The target is a bacterial GIY-YIG domain-containing protein.

Target sequence: MPFPKQNARAFTRANIEGISPGQNGCYGLFVNQGGWVYVGKGDIRTRLMEHLRGDNPDITRAGPTHYVDVITPDMDAEEKRLIVELQPSCNKKVG

Starting nanobody, numbered sequentially along the chain: QVQLQESGGGLVQAGGSLRLSCTTSGFAFSSYGMSWFRQAPGEEREFVGAISGSGGRTDYADSVKGRFTISRDNAKNTFYLQMNSLKTEDTAVYYCARYKFFGNIRINIVWGQGTQVTVSS

The predicted pose of the binder on its target:
Amino acid sequence: MPFPKQNARAFTRANIEGISPGQNGCYGLFVNQGGWVYVGKGDIRTRLMEHLRGDNPDITRAGPTHYVDVITPDMDAEEKRLIVELQPSCNKKVG
Amino acid sequence: QVQLQESGGGLVQAGGSLRLSCTTSGFAFSSYGMSWFRQAPGEEREFVGAISGSGGRTDYADSVKGRFTISRDNAKNTFYLQMNSLKTEDTAVYYCARYKFFGNIRINIVWGQGTQVTVSS
Repeated sequence: MPFPKQNARAFTRANIEGISPGQNGCYGLFVNQGGWVYVGKGDIRTRLMEHLRGDNPDITRAGPTHYVDVITPDMDAEEKRLIVELQPSCNKKVG
Repeated sequence: QVQLQESGGGLVQAGGSLRLSCTTSGFAFSSYGMSWFRQAPGEEREFVGAISGSGGRTDYADSVKGRFTISRDNAKNTFYLQMNSLKTEDTAVYYCARYKFFGNIRINIVWGQGTQVTVSS
């Protein structure tokens, strides 16, 4: 299953700073003209800010323009499901 | 050139009504969904509502449900926001945007210049 229905948010400092700290779940980064770049899990605000600041050079090079998220206590299972379904370019292949 | 131009903003008293228009050109209007967003000073842009290309599906933020109505006239390439029972909290610059779907996700990638709505108490 893909991410739940939502408006994508532009991948910017201002939008990420609007996310409440401590909201755990999964997030997806993508290019608005292309495909999925990365799916991750954790404190959504913290992880998105780390990627915006360039913690993963492959993500930075891919140039994601938007993000989406889902808040869930089942982060490990949800992340794996999303990676398998979406096959993001900067994640290691799963399953 | 894809162009979106908002109009119809202004000053209105709380409890009043206002109708915004978004006139478009440069693309096949009926093939694209359209959204309204708003932005108060010091705040990020907030989703207000969206309508599918055909006009058959609409979606609204909880804060405006029952008060705001989105419609479109594909023959005129124009997208509307009817705002009723206005509150001071509705004061913002209102933007129209063209979106497309990527799976379940709306991506708003072309934006208008905005029109100011001010609701006085």

Every structure and outcome described here was predicted by computation, and none was measured.

The first candidate, F102L, ranked lower than the starting design, which served as the reference until a candidate outranked it. Phe102, in the binder's CDR3 loop, had rested against the target's Phe30 and Trp36. With leucine there, the binder could not be placed on the target with confidence. Leucine is hydrophobic but lacks a flat ring, so it may have been a less complete match for these aromatic neighbours.

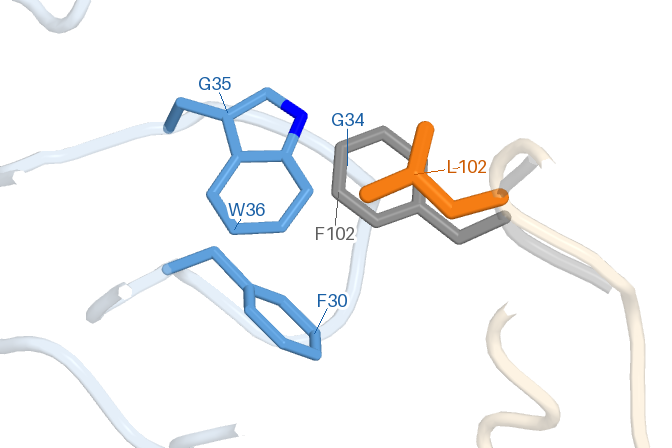
F102L beside target Phe30, Gly34, Gly35 and Trp36, with the old side chain in gray, the new one in orange and target residues in blue. Here and below, any dashes link polar atoms that lie close in one sampled model; a bond that most other predictions lack is treated as absent in the text.

F102D was also a poorer predicted binder than the reference. No reliable arrangement of the complex emerged, so the aspartate's contacts were unknown. A short, charged side chain is costly to remove from water, and the target's Phe30 and Trp36 would probably have offered little in return.

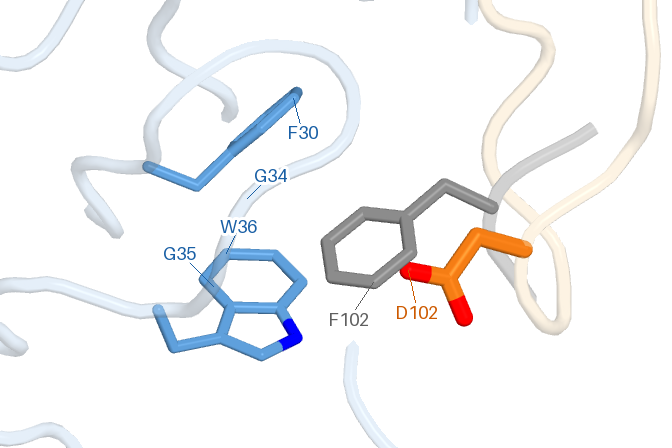
F102D with target Phe30, Gly34, Gly35 and Trp36.

The substitution I105D was predicted to be deleterious. In the reference, Ile105 of CDR3 lay against the target's Gln6, Ala8 and Val68, whereas the candidate's position on the target was uncertain. Alanine and valine have nonpolar side chains that suit a branched hydrocarbon, and a carboxylate among them would likely have lacked a partner for its charge.

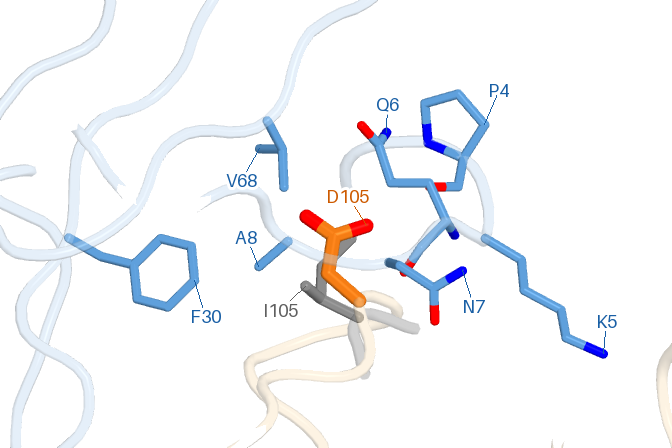
I105D laid onto the reference's pose, with target Pro4, Lys5, Gln6, Asn7, Ala8, Phe30 and Val68.

With R106K, the nanobody was predicted to bind worse. Arg106 of CDR3 had formed backbone-to-backbone hydrogen bonds with the target's Gln6 and Ala8, and had both hydrogen-bonded to and leaned on Asn7 between them. The lysine candidate gave no trustworthy model of the complex. Since lysine keeps the positive charge, the result suggested that arginine's shape or hydrogen-bonding ability mattered beyond charge alone.

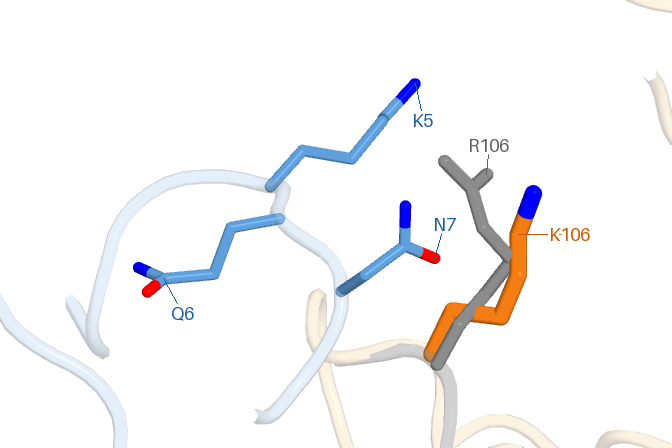
R106K with target Lys5, Gln6 and Asn7.

N104W ranked lower, leaving the starting design as the reference. Asn104 of CDR3 had made a hydrogen bond to the backbone of the target's Phe3 and had touched Lys5. The candidate could not be positioned reliably. A bulky indole may have been hard to accommodate where a small polar residue had approached the target's main chain.

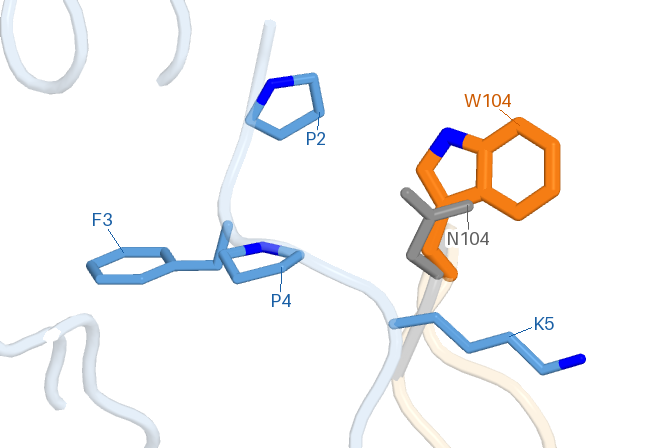
N104W with target Pro2, Phe3, Pro4 and Lys5.

I109E was predicted to be beneficial. Ile109 of CDR3 had only grazed the target's Asn32, whereas glutamate formed a hydrogen bond to it. The neighbouring binder residue, Asn108, also gained a hydrogen bond to the target's Asn7. A carboxylate can accept a hydrogen bond from an asparagine amide, so the substitution plausibly turned an underused hydrophobic position into a useful polar one. This candidate became the reference, and I109E was carried forward.

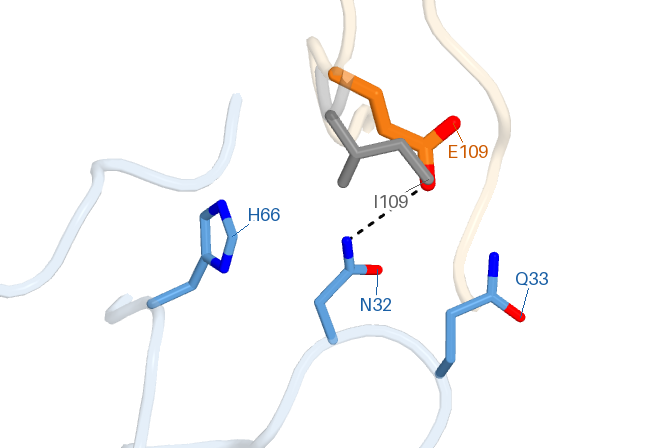
I109E with target Asn32, Gln33 and His66.

Against the new reference, R106N ranked far lower. The binder's Arg106 had still been engaged along the target's Gln6, Asn7 and Ala8, and with asparagine no dependable binding geometry was found. Asparagine can form hydrogen bonds but has a much shorter reach, which may have kept it from doing arginine's job. Removing a positive charge from near the target's Lys5 was evidently not enough to compensate.

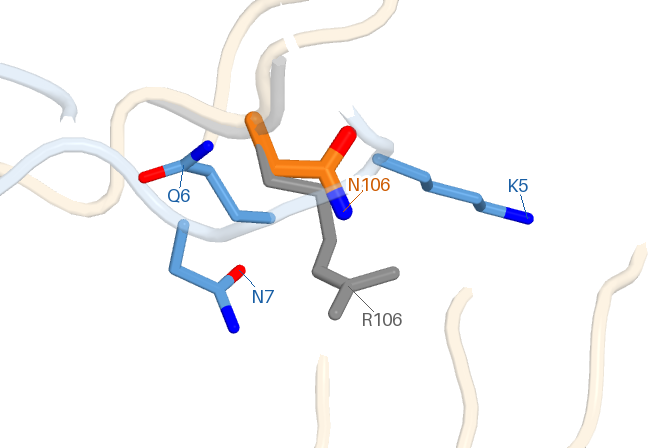
R106N with target Lys5, Gln6 and Asn7.

F102L, tried now alongside I109E, was again predicted to bind worse. This time the contacts could be read: leucine still met the target's Phe30 and Trp36, and also touched Gly34. The losses lay further along CDR3, where Ile107 left the target's Asn32 and His66, and Glu109 lost its hydrogen bond to Asn32. The phenylalanine ring may therefore have helped to seat the rest of the loop. A substitution can keep its local partners and still cost contacts elsewhere.

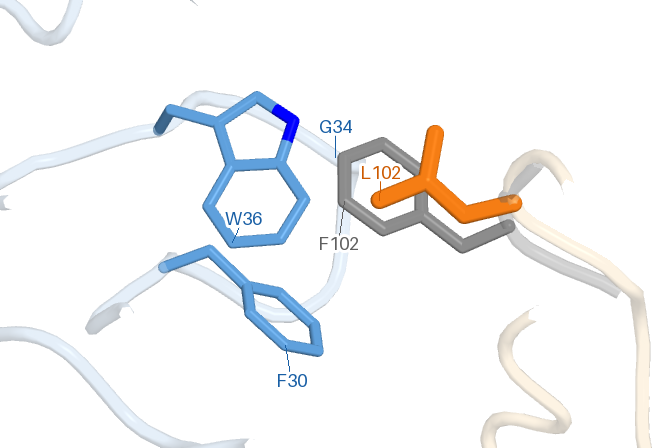
F102L with target Phe30, Gly34 and Trp36.

R106Y was a far poorer predicted binder. Where the binder's Arg106 had paired with the backbone of the target's Gln6 and Ala8 and bonded to Asn7, tyrosine yielded no convincing complex. Tyrosine is large and has a polar tip, but its rigid ring probably could not follow the path of arginine's flexible chain.

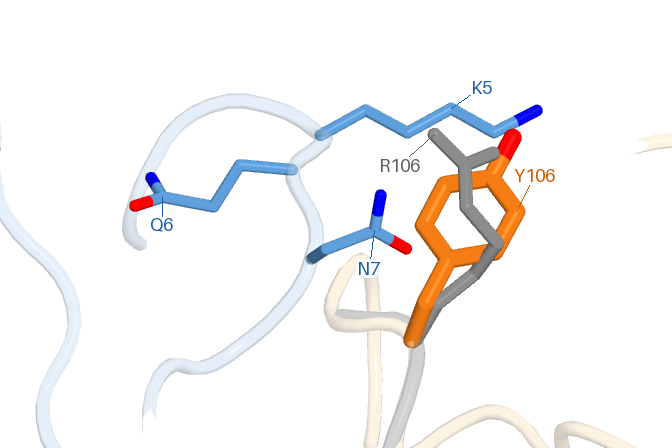
R106Y with target Lys5, Gln6 and Asn7.

The candidate with F101L ranked higher. Neither phenylalanine nor leucine at this CDR3 position made a persistent contact with the target, so the contacts did not explain the gain. An effect on the loop's own shape was possible, but remained a conjecture. The reference now carried F101L/I109E.

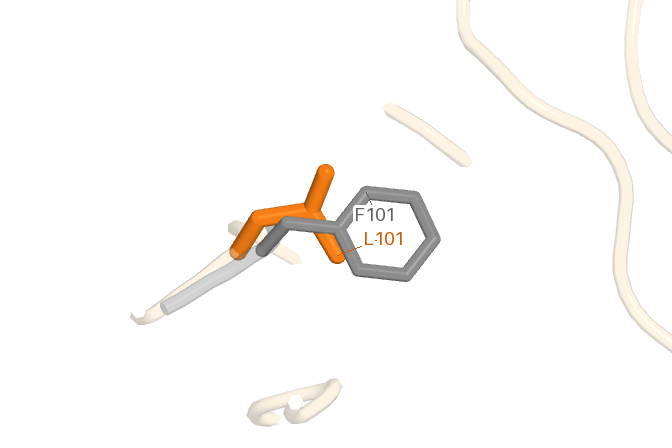
F101L, with no target residue near enough to be drawn.

I105S was predicted to bind worse. In this reference, the binder's Ile105 nestled among the target's Gln6, Ala8, Phe30 and Val68. Serine kept only Gln6, and the binder's framework residue Phe37 also lost contact with the target's Asn7. Together with I105D, this suggested that position 105 needed enough nonpolar bulk to reach the hydrophobic side chains around it.

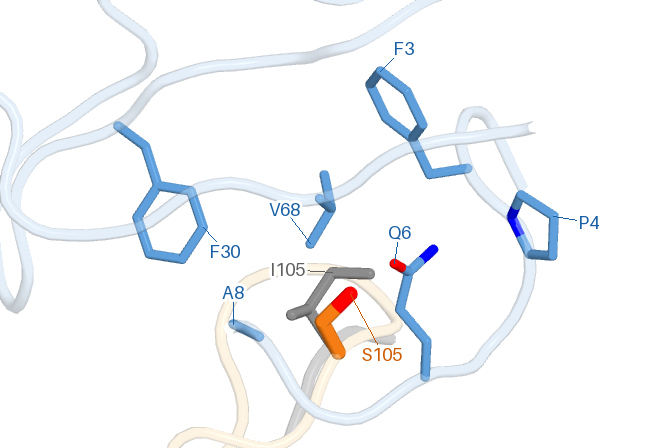
I105S with target Phe3, Pro4, Gln6, Ala8, Phe30 and Val68.

N108Y was predicted to be strongly deleterious. Like Asn108 of CDR3, tyrosine hydrogen-bonded to the target's Asn7, and it also pressed against that residue. However, the binder's Arg106 stopped packing against Asn7 and came near the target's positively charged Lys5, while the binder's Asn104 lost its bond to the backbone of target Phe3. The larger ring may have competed with Arg106 for room, gaining a contact at its neighbours' expense.

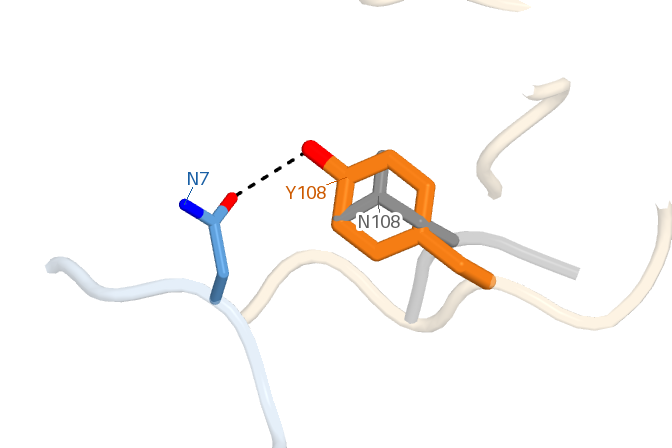
N108Y with target Asn7.

F102S ranked far lower than the reference. The binder's Phe102 had covered the target's Phe30, Gly35 and Trp36, whereas serine held no lasting contact with the target. It was presumably too small and polar to use this aromatic patch.

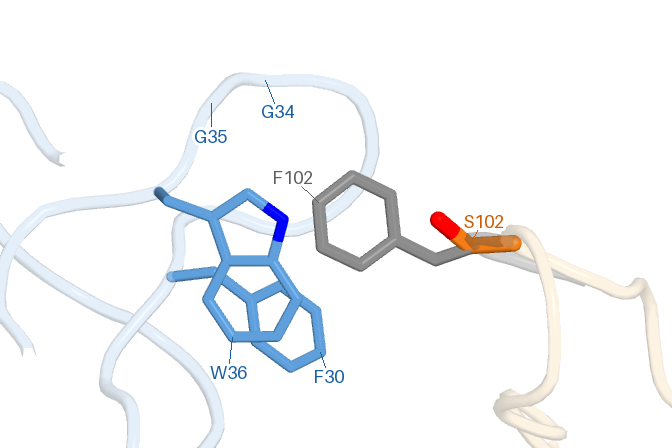
F102S with target Phe30, Gly34, Gly35 and Trp36.

With I107P, the nanobody was predicted to bind far worse. Ile107 of CDR3 had sat against the target's Phe30, Asn32 and His66. Proline instead touched Phe30 and Trp36, and the binder adopted a different pose. Proline restricts the backbone and has no amide hydrogen, so it may have reshaped the loop, and the outcome could not be put down to the loss of the isoleucine side chain alone.

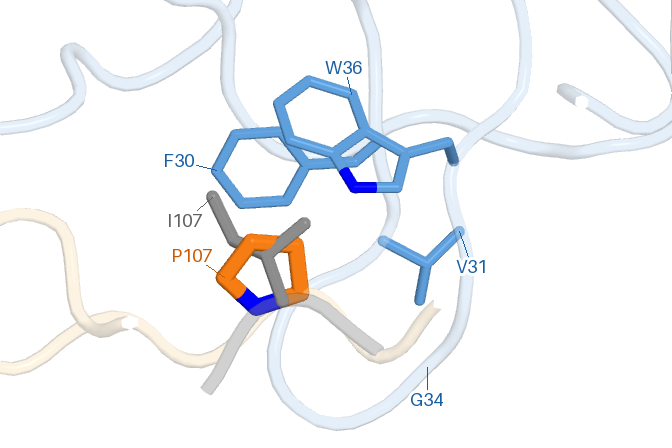
I107P, with the old binder laid onto the new pose, beside target Phe30, Val31, Gly34 and Trp36.

R106N, repeated on the F101L/I109E reference, was again a far poorer predicted binder. Here asparagine kept the main-chain hydrogen bonds to the target's Gln6 and Ala8 and still lay against Asn7, but the hydrogen bond to Asn7 disappeared. In CDR2, Asp59 lost its salt bridge to the target's Lys5, although Arg57 was also no longer close to that like charge. The binder's Phe102 lost touch with target Gly35 as well. Backbone pairing thus seemed insufficient by itself, and arginine's bond to Asn7 may have helped to align the wider interface.

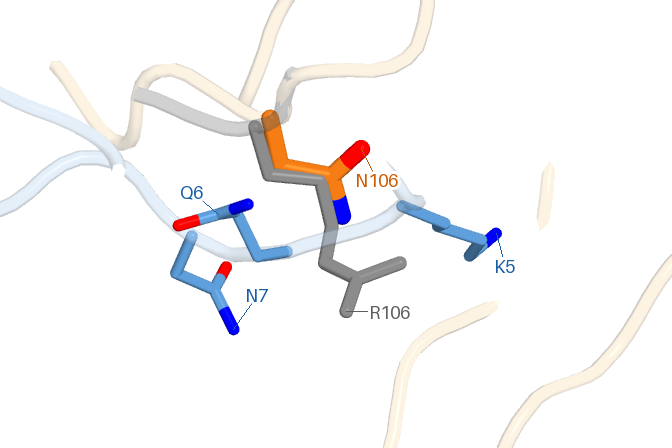
R106N with target Lys5, Gln6 and Asn7.

N104T was predicted to be neutral and was not carried forward. Threonine preserved the hydrogen bond to the backbone of the target's Phe3 and added contact with Lys5, while the binder's Arg57 no longer lay near that lysine. These changes brought no clear net gain. Set beside N104W, the result suggested that position 104 tolerated a compact polar residue more readily than a large aromatic one.

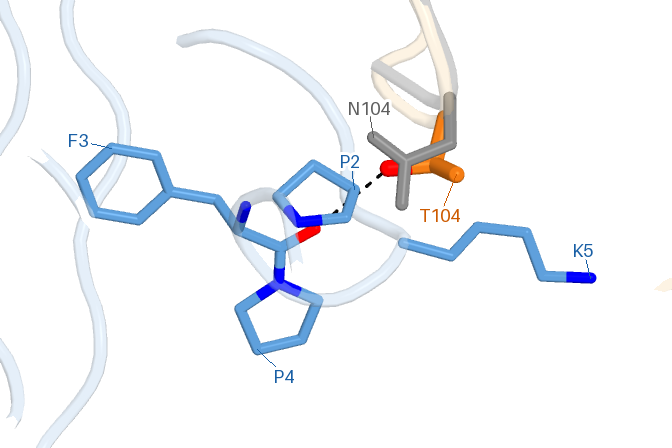
N104T with target Pro2, Phe3, Pro4 and Lys5.

F102I ranked lower. Isoleucine touched only the target's Gly34, giving up phenylalanine's contacts with Phe30, Gly35 and Trp36. The salt bridge from binder Asp59 to target Lys5 and the hydrogen bond from binder Asn104 to target Phe3 were lost, and the binder's Arg106 came close to Lys5. As with leucine, hydrophobicity without the ring's shape appeared to fall short.

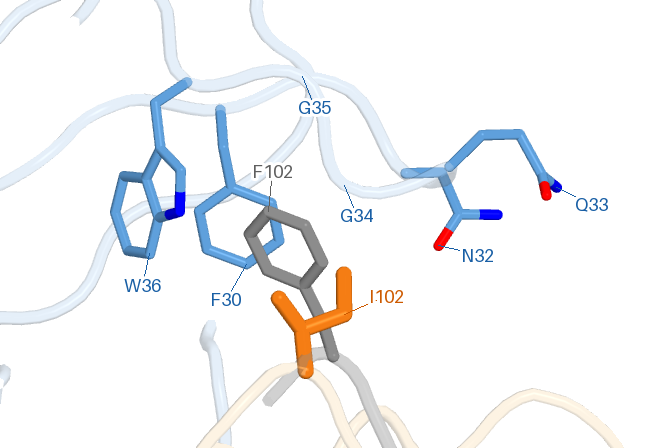
F102I with target Phe30, Asn32, Gln33, Gly34, Gly35 and Trp36.

The best design overall carried F101L/I109E. It ranked far higher than the starting nanobody, and its interface was predicted with moderate confidence.

Final sequence: QVQLQESGGGLVQAGGSLRLSCTTSGFAFSSYGMSWFRQAPGEEREFVGAISGSGGRTDYADSVKGRFTISRDNAKNTFYLQMNSLKTEDTAVYYCARYKLFGNIRINEVWGQGTQVTVSS

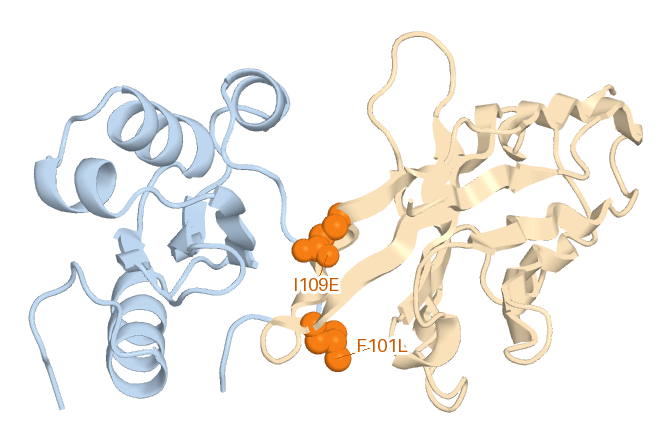
The whole final complex, with the target in pale blue, the binder in pale orange and the side chains changed by F101L/I109E as orange spheres.

Against this target, the predictions favored a CDR3 that combined hydrophobic packing around the target's Phe30 with hydrogen bonds along its N-terminal segment. Binder position 102 did best with phenylalanine against target Phe30, Gly35 and Trp36, ahead of aliphatic, small polar or acidic replacements. Position 105 favored isoleucine's nonpolar bulk beside target Ala8, Phe30 and Val68, and position 107 favored isoleucine over proline beside target Phe30, Asn32 and His66. At 106, arginine paired with the target's backbone, bonded to its Asn7, and outranked lysine, asparagine and tyrosine.

Around that core, the predictions favored a compact polar residue at binder position 104 for the backbone of target Phe3, asparagine at 108 for target Asn7, and glutamate at 109 for target Asn32. Leucine was preferred at 101 for reasons the contacts did not reveal. Outside CDR3, the binder's Phe37 and Phe47 rested on target Asn7, and its Glu44 and Asp59 formed salt bridges with target Arg9 and Lys5 respectively, though no substitution tested these positions. The changes to avoid, as predicted, were removing the ring at 102, making 105 polar or charged, replacing arginine at 106, putting proline at 107, and placing large aromatic side chains at 104 or 108.